Student: The target is bacterial L-fuculose phosphate aldolase, with this sequence: MNHTGSIQLFLDTCHLIHAKGLVSGSGGNISLRCDDGILITPSGRSLESLKEEDLVLLQMDGSCTCPNGGIPSKEWRMHLACYHARPDVSALVHVHSSNAVAVSCMKDADSSCAIPVYTPGYSMRVGELPLLPYMTPGSVELCDHVFPLIAERNSVLLANHGPLAVGRSMEEALNIIEEIEDEAKLFLLLGDRGIAMTKAQQNALPSHGLRF

The starting minibinder is: MTPLEKFLAKAERDLDLLRRGEDEKVNKEAFGKAFNAALDDAMERDDSDAVDLAYDTKAEFYALVMERARQ

In silico complex, binder last:
């Protein structure tokens, strides 16, 4: 393979995501755009133990290869749609982190801003996080709704499912996921007792949260 | 007509409607169905040019939808 450094970065990030508790079981799917295609996690495998031979190389036209005959994540169409929507990004991280999922299941969730903006870091990296209503994982319907959102922003929360973030690097996408999970935890801890940053306070920050 | 040709024809009509401010006549569900038929056919044939054209057209459509929503 012509992307040895990228493979090690990808595997290290998958292992780190599992070690941070952002996924469990075979949950979550990660991809990285390289010179010769898109590395994507296989279907049905834990991120904890992935090795180079488990990875799938996906092309922008949907064709793929895997040395061990594995198949890409069942959500590969969503990854591909995001890369078509955002030629400027190289990484996608999708996890089922518990606090973000819990927020996505809340009664009366605000579909335009799923989590109040409590902190400057979240404001700068995420901002107003849209919540898409539940659509079957892997479905074309989900892809159709994710595409226009990711065209205009770096992250989205999928109801009953989990957050998705894109980045110009694996680190950048992971940092967005971490901000979402941490802010979701704050929201759950605070309930109706929290005071969010005002729009004016958010607008005074250098912003990267909507799009790079 | 091929699925791609059907999609491009539909997209041309929908883009024209949006440019004329007739947004209520555009059926986004039907647009998505036509897109996905074109995309599935192109992917089955490993036709990367057709995949790129379908996605470029979808991107143009949503860019115009968003532009009009801001007006």
């Amino acid at each position: 393979m012509n992307h040895t450094g990228s493979i090690q970065l990808f595997l290290d990030t998958c292992h780190l995501i599992h070690a941070k508790g952002l996924v469990s079981g075979s949950g979550g799917n990660i991809s990285l755009r390289c010179d010769d295609g898109i590395l994507i996690t296989p279907s049905g495998r834990s991120l904890e133990s992935l090795k180079e031979e488990d990875l799938v190389l996906l092309q922008m036209d949907g064709s793929c290869t895997c040395p061990n005959g594995g198949i890409p994540s069942k959500e590969w169409r969503m990854h591909l749609a995001c890369y078509h929507a955002r030629p400027d990004v190289s990484a996608l991280v999708h996890v089922h982190s518990s606090n973000a999922v819990a927020v996505s299941c809340m009664k009366d969730a605000d579909s335009s801003c799923a989590i109040p903006v409590y902190t400057p870091g979240y404001s700068m990296r995420v901002g107003e996080l849209p919540l898409l209503p539940y659509m079957t994982p892997g479905s074309v319907e989900l892809c159709d709704h994710v595409f226009p959102l990711i065209a205009e922003r770096n992250s989205v929360l999928l109801a009953n499912h989990g957050p998705l973030a894109v980045g110009r690097s694996m680190e950048e996408a992971l940092n967005i996921i971490e901000e979402i999970e941490d802010e979701a935890k704050l929201f759950l801890l605070l309930g109706d007792r929290g005071i969010a940053m005002t729009k004016a306070q958010q607008n005074a920050l250098p912003s990267h949260g909507l799009r790079f | 007509m091929t699925p791609l040709e059907k999609f491009l024809a539909k997209a041309e009509r929908d883009l024209d409607l949006l440019r004329r401010g007739e947004d209520e006549k555009v059926n986004k569900e039907a647009f998505g169905k036509a897109f996905n038929a074109a995309l599935d056919d192109a992917m089955e044939r490993d036709d990367s040019d057709a995949v790129d054209l379908a996605y470029d057209t979808k991107a143009e459509f949503y860019a115009l939808v968003m532009e009009r929503a801001r007006q």

Tutor: Every structure and effect on binding here is a computed estimate, not a measurement.

Student: Are the binder edits N to H at position 36 and K to A at position 58 likely to hurt the interaction?

Tutor: Yes, they are predicted to hurt it badly. Binder N36, on helix 2, rests against target V140 and hydrogen-bonds to target D144. Binder K58, on helix 3, forms a salt bridge with the same aspartate and lies against target F147. The mutant has no reliable bound position, perhaps because both partners of D144 change together. The starting design remains the current lead.

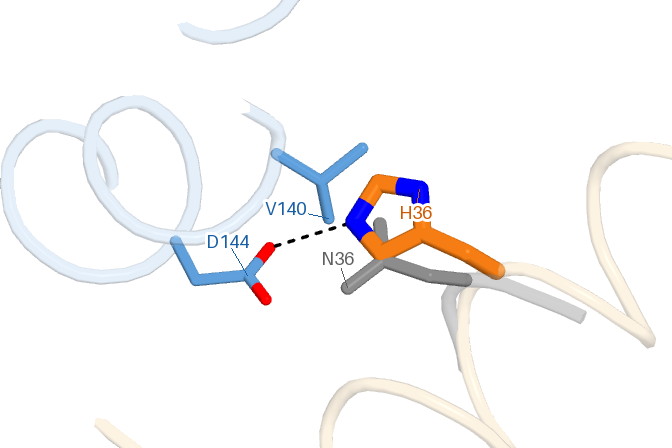
N to H at binder position 36 near target V140 and D144, with the old side chain gray, the new one orange and target residues blue. These views use one predicted model apiece and draw its polar contacts as dashes; the text counts only contacts that most of the models share.

Student: Is S to G at position 48, with K to R at position 58, a favourable change?

Tutor: No, it is computed to be very unfavourable. Binder S48 sits against target D61, and the mutant cannot be placed with confidence. Arginine keeps the positive charge but changes its shape, while glycine removes a side chain and may loosen helix 3. Either could be responsible.

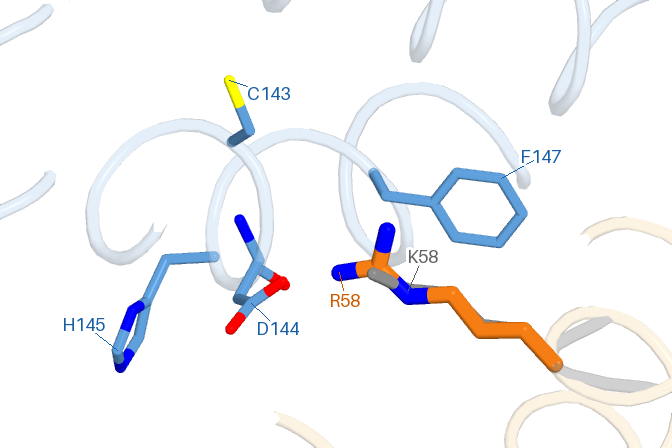
K to R at position 58, overlaid on the earlier pose near target D144 and F147.

Student: Does F to R at position 35 make the binder less effective?

Tutor: Yes, far less effective in the prediction. Binder F35, on helix 2, only grazes target D144, so its contacts don't explain why the mutant lacks a dependable pose. The ring may support the binder's own fold.

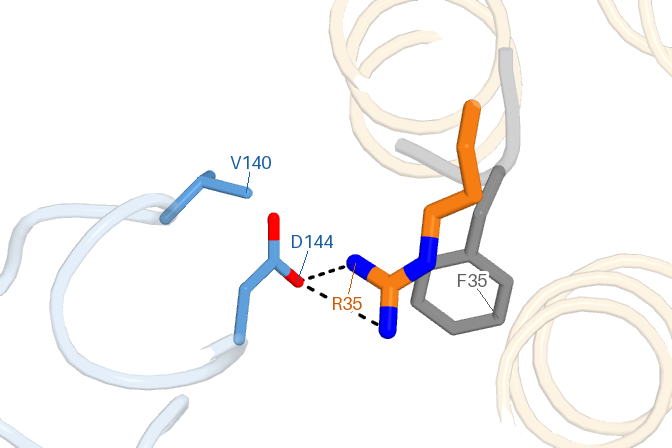
F to R at position 35, with target V140 and D144.

Student: Take L to A at position 17 with M to I at position 43. Does binding drop?

Tutor: Yes, predicted binding drops sharply. Binder M43, on helix 2, nestles against target D61, G62 and W76, whereas isoleucine only brushes target D61, W76 and R77. The branched side chain may lack methionine's reach. Position 17, on helix 1, makes no lasting target contact either way, but shrinking it could weaken the binder's core.

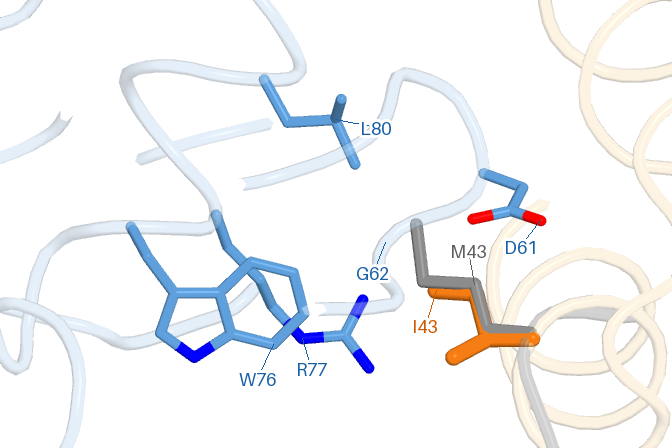
M to I at position 43, with target D61, G62, W76 and R77.

Student: True or false: the mutant with K to F at position 58 and A to V at position 59 binds less tightly than the current lead.

Tutor: True, it is expected to bind much less tightly. Binder A59 lightly touches target F147, and no trustworthy complex emerges with the two greasier side chains. Phenylalanine might suit that aromatic neighbour, but it cannot supply the salt bridge to target D144.

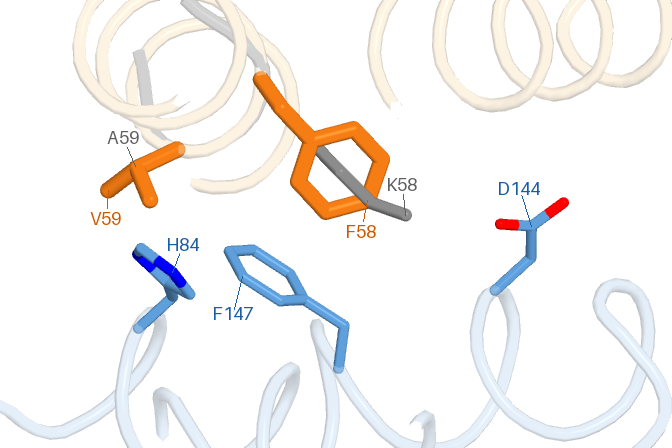
K to F at position 58 and A to V at position 59, overlaid on the earlier pose near target H84, D144 and F147.

Student: Tell me whether M to I at position 43, with V to T at position 51, affects binding.

Tutor: It seems to: modelled binding weakens greatly. Binder M43 and V51 both lean on target D61, and the mutant's placement is uncertain. Threonine resembles valine in shape but is more polar. Both mutants with isoleucine at 43 fare poorly, which casts suspicion on it without isolating it.

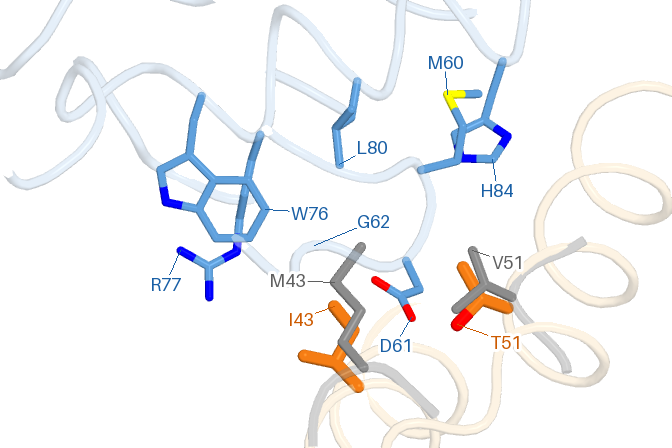
M to I at position 43 and V to T at position 51, with target D61, G62 and W76.

Student: Are F to Y at position 35 and R to K at position 70 likely to hurt the interaction?

Tutor: Yes, the predicted damage is severe. Binder F35 and R70 only skim target D144 and E152 respectively, yet these conservative edits leave no convincing pose. The contacts don't account for that, though an added hydroxyl could be costly if the ring is buried.

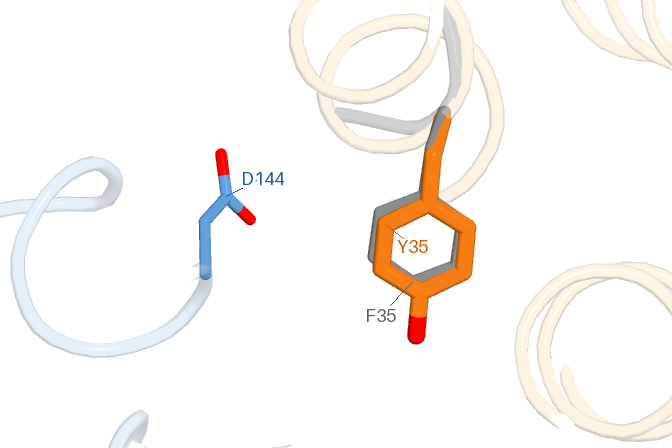
F to Y at position 35, overlaid on the earlier pose beside target D144.

Student: Would N to K at position 36, with K to W at position 58, be favourable?

Tutor: No, strongly unfavourable by the prediction. Lysine at 36 could in principle pair with target D144, but no reliable arrangement appears. The original hydrogen bond and salt bridge both lose their binder partners, and bulky tryptophan may crowd target F147.

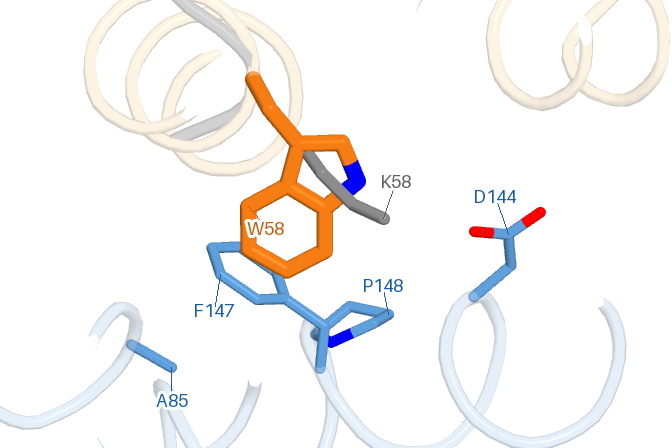
K to W at position 58, overlaid on the earlier pose near target D144, F147 and P148.

Student: Does A to R at position 59 render the binder less effective?

Tutor: No, it is predicted to be more effective. Where alanine hardly reaches target F147, arginine hydrogen-bonds to the backbone of target H84 and lies against target P87. Its length probably gives helix 3 another anchor. Elsewhere, binder S48 gains a hydrogen bond to target D61 and binder R70 a salt bridge to target E152, although binder M43 leaves target G62 and W76. This mutant becomes the current lead.

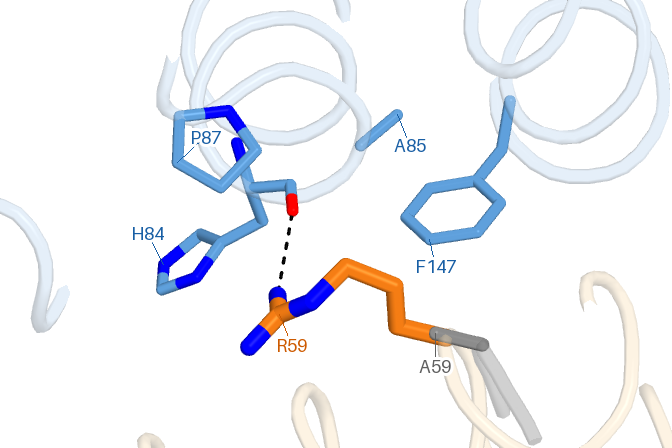
A to R at position 59, with target H84, A85, P87 and F147.

Student: Judge N to H at position 36 with K to L at position 58 on that lead. Does binding drop?

Tutor: Yes, computed binding falls steeply, and the pose becomes unreliable. Leucine offers a hydrophobic surface for target F147 but no charge for target D144, and histidine may not reproduce asparagine's hydrogen bond. Having R59 in the binder does not make up for the pair.

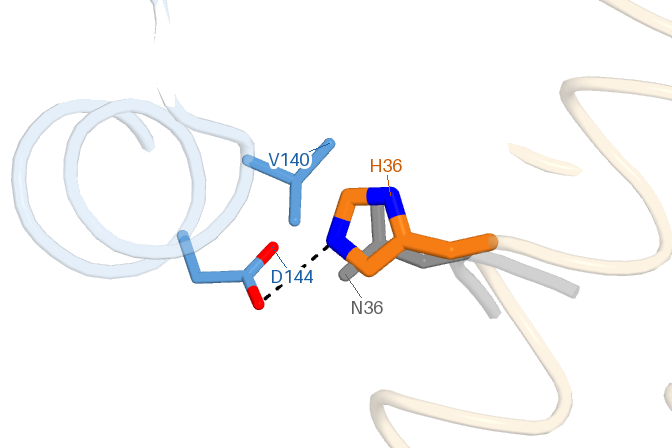
N to H at position 36, with target V140 and D144.

Student: True or false: K to M at position 58, with R to Y at position 59, loosens binding.

Tutor: True, predicted binding is far looser, with no settled placement. Methionine has roughly lysine's shape without its attraction to target D144, and a rigid tyrosine may miss the target H84 backbone that arginine reaches.

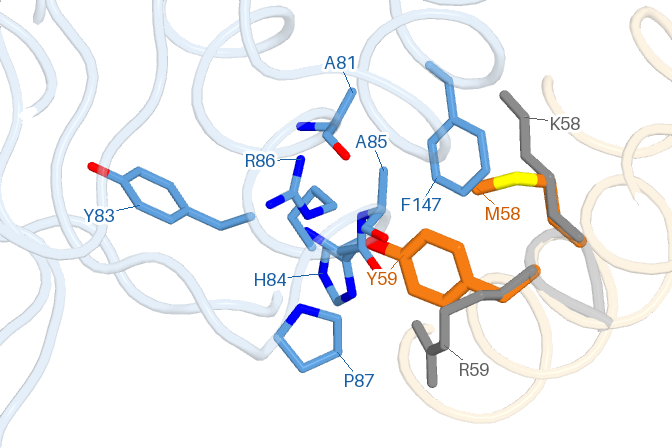
K to M at position 58 and R to Y at position 59, overlaid on the earlier pose near target H84, P87 and F147.

Student: Does R to E at position 70 affect binding?

Tutor: It appears to: predicted binding weakens. Binder R70, near the end of helix 3, forms a salt bridge with target E152, while glutamate holds no steady contact. This lone edit suggests that the charge pairing helps, or that a second acid is unwelcome there.

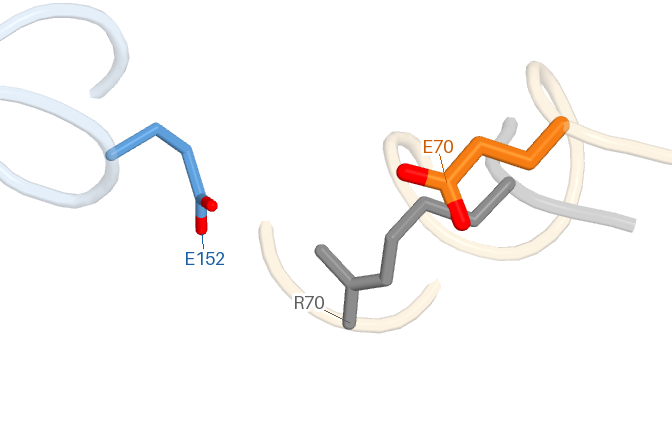
R to E at position 70, with target E152.

Student: Are Y to D at position 55 and R to K at position 59 likely to hurt?

Tutor: Yes, a large loss is expected. Binder Y55, on helix 3, fits against target A81, H84 and F147, and the mutant has no credible pose. Aspartate puts a small charged group on that largely nonpolar patch, while lysine may not match arginine's hydrogen bonding. Their effects can't be separated.

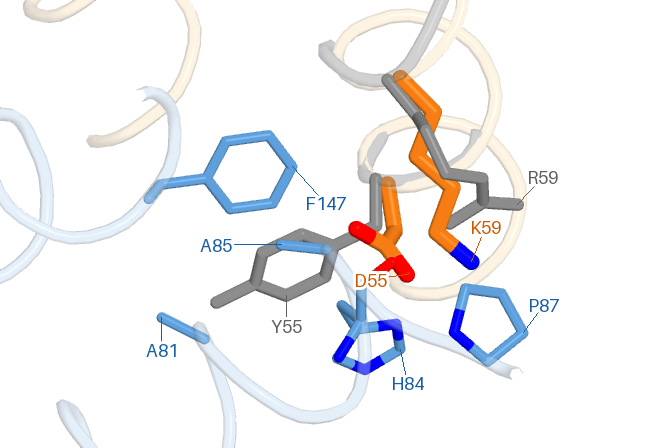
Y to D at position 55 and R to K at position 59, overlaid on the earlier pose near target A81, H84, P87 and F147.

Student: Is E to D at position 29, with G to N at position 32, a favourable change?

Tutor: Yes, it is predicted to be highly favourable. Neither original residue keeps contact with the target, nor does D29, but binder N32 now rests against target D144, joining binder N36 and K58. Replacing glycine may also steady helix 2. The new contact is a plausible cause, though neither edit is tested alone. Both enter the current lead.

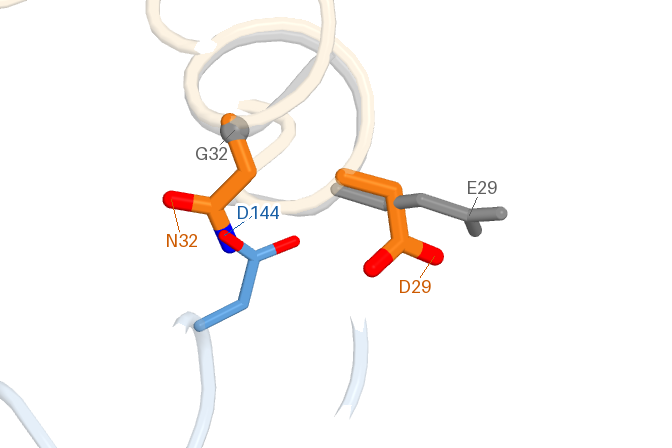
E to D at position 29 and G to N at position 32, with target D144.

Student: Do D to F at position 52 and K to N at position 58 make the binder less effective?

Tutor: Yes, much less effective as modelled, with no dependable bound arrangement. Binder D52 only brushes target H84, where a large ring may not fit. Asparagine at 58 is short and neutral, so it cannot keep the salt bridge to target D144.

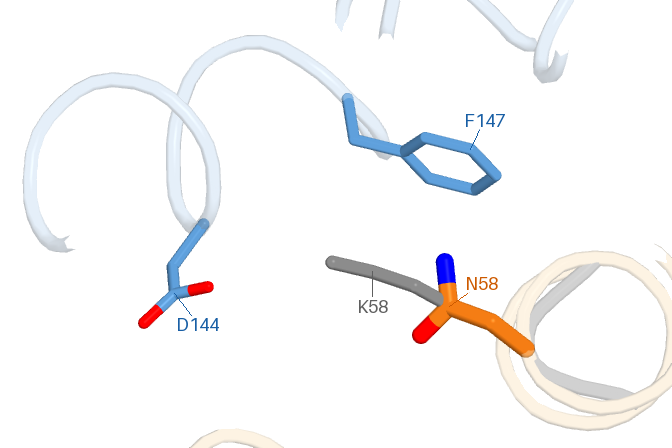
K to N at position 58, overlaid on the earlier pose near target D144 and F147.

Student: With S to K at position 48 and K to L at position 58, does binding drop?

Tutor: Yes, the predicted drop is large. Binder L58 still lies against target F147, but the salt bridge to target D144 is gone. Binder K48 only grazes target D61, losing serine's hydrogen bond. Binder D46 also comes close to the like-charged D61, while binder M66 gains contact with target P148. Nonpolar contact seemingly cannot replace the lost polar links.

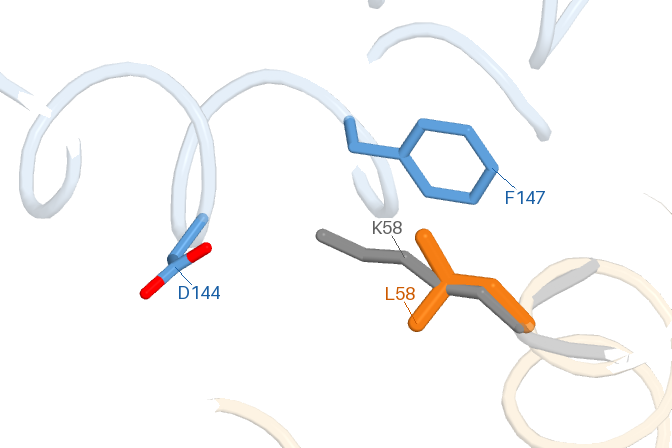
K to L at position 58, with target D144 and F147.

Student: True or false: the mutant with D to G at position 46 and M to A at position 66 binds less tightly than the current lead.

Tutor: False; it is predicted to bind more tightly. Binder D46, in a loop, skims target D61 and S63, whereas glycine makes no lasting contact. Removing an acid near D61 may ease repulsion. On helix 3, A66 touches target E152 as methionine does, and binder R59 settles against target P87 again. Neither edit can take sole credit, and both are kept.

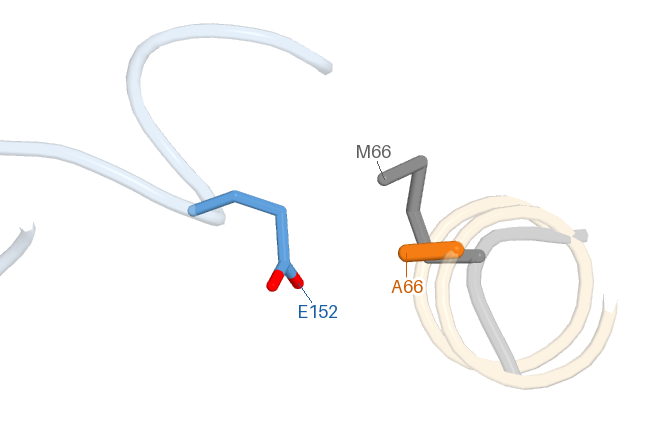
M to A at position 66, with target E152.

Student: Which design ranks best overall?

Tutor: That one, with predicted binding far better than the start's. It carries E to D at position 29, G to N at position 32, D to G at position 46, A to R at position 59 and M to A at position 66.

Its sequence is: MTPLEKFLAKAERDLDLLRRGEDEKVNKDAFNKAFNAALDDAMERGDSDAVDLAYDTKREFYALVAERARQ

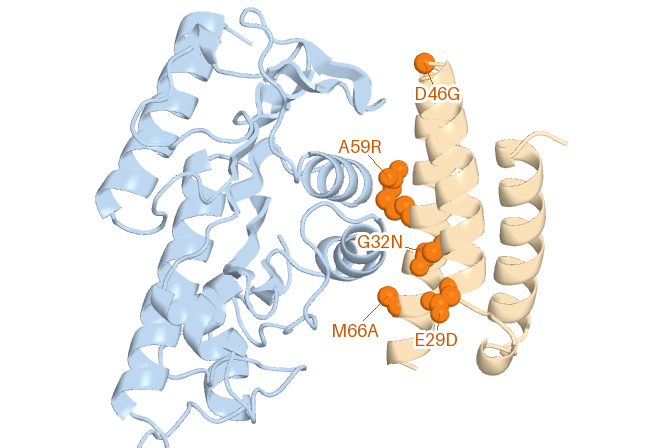
The whole final complex, with the target pale blue, the binder pale orange and side chains that differ from the start as orange spheres.

Student: What does this target want from a binder?

Tutor: The predictions favour polar partners for the target's acids, supplied by helices 2 and 3. Binder N32, N36 and K58 surround target D144, and binder R70 pairs with target E152. Binder S48 hydrogen-bonds to target D61, with binder M43 and V51 alongside. Aromatic binder residues Y55 and Y62 cover target F147, and a long arginine at 59 reaches the target's H84 backbone.

They argue against an acid at binder position 70, and possibly at 46, and against replacing binder F35 despite its faint contact. Every mutant lacking K58 fares far worse, even with arginine there. Each also carries a second edit, so the evidence is indirect, but the predictions favour keeping that lysine.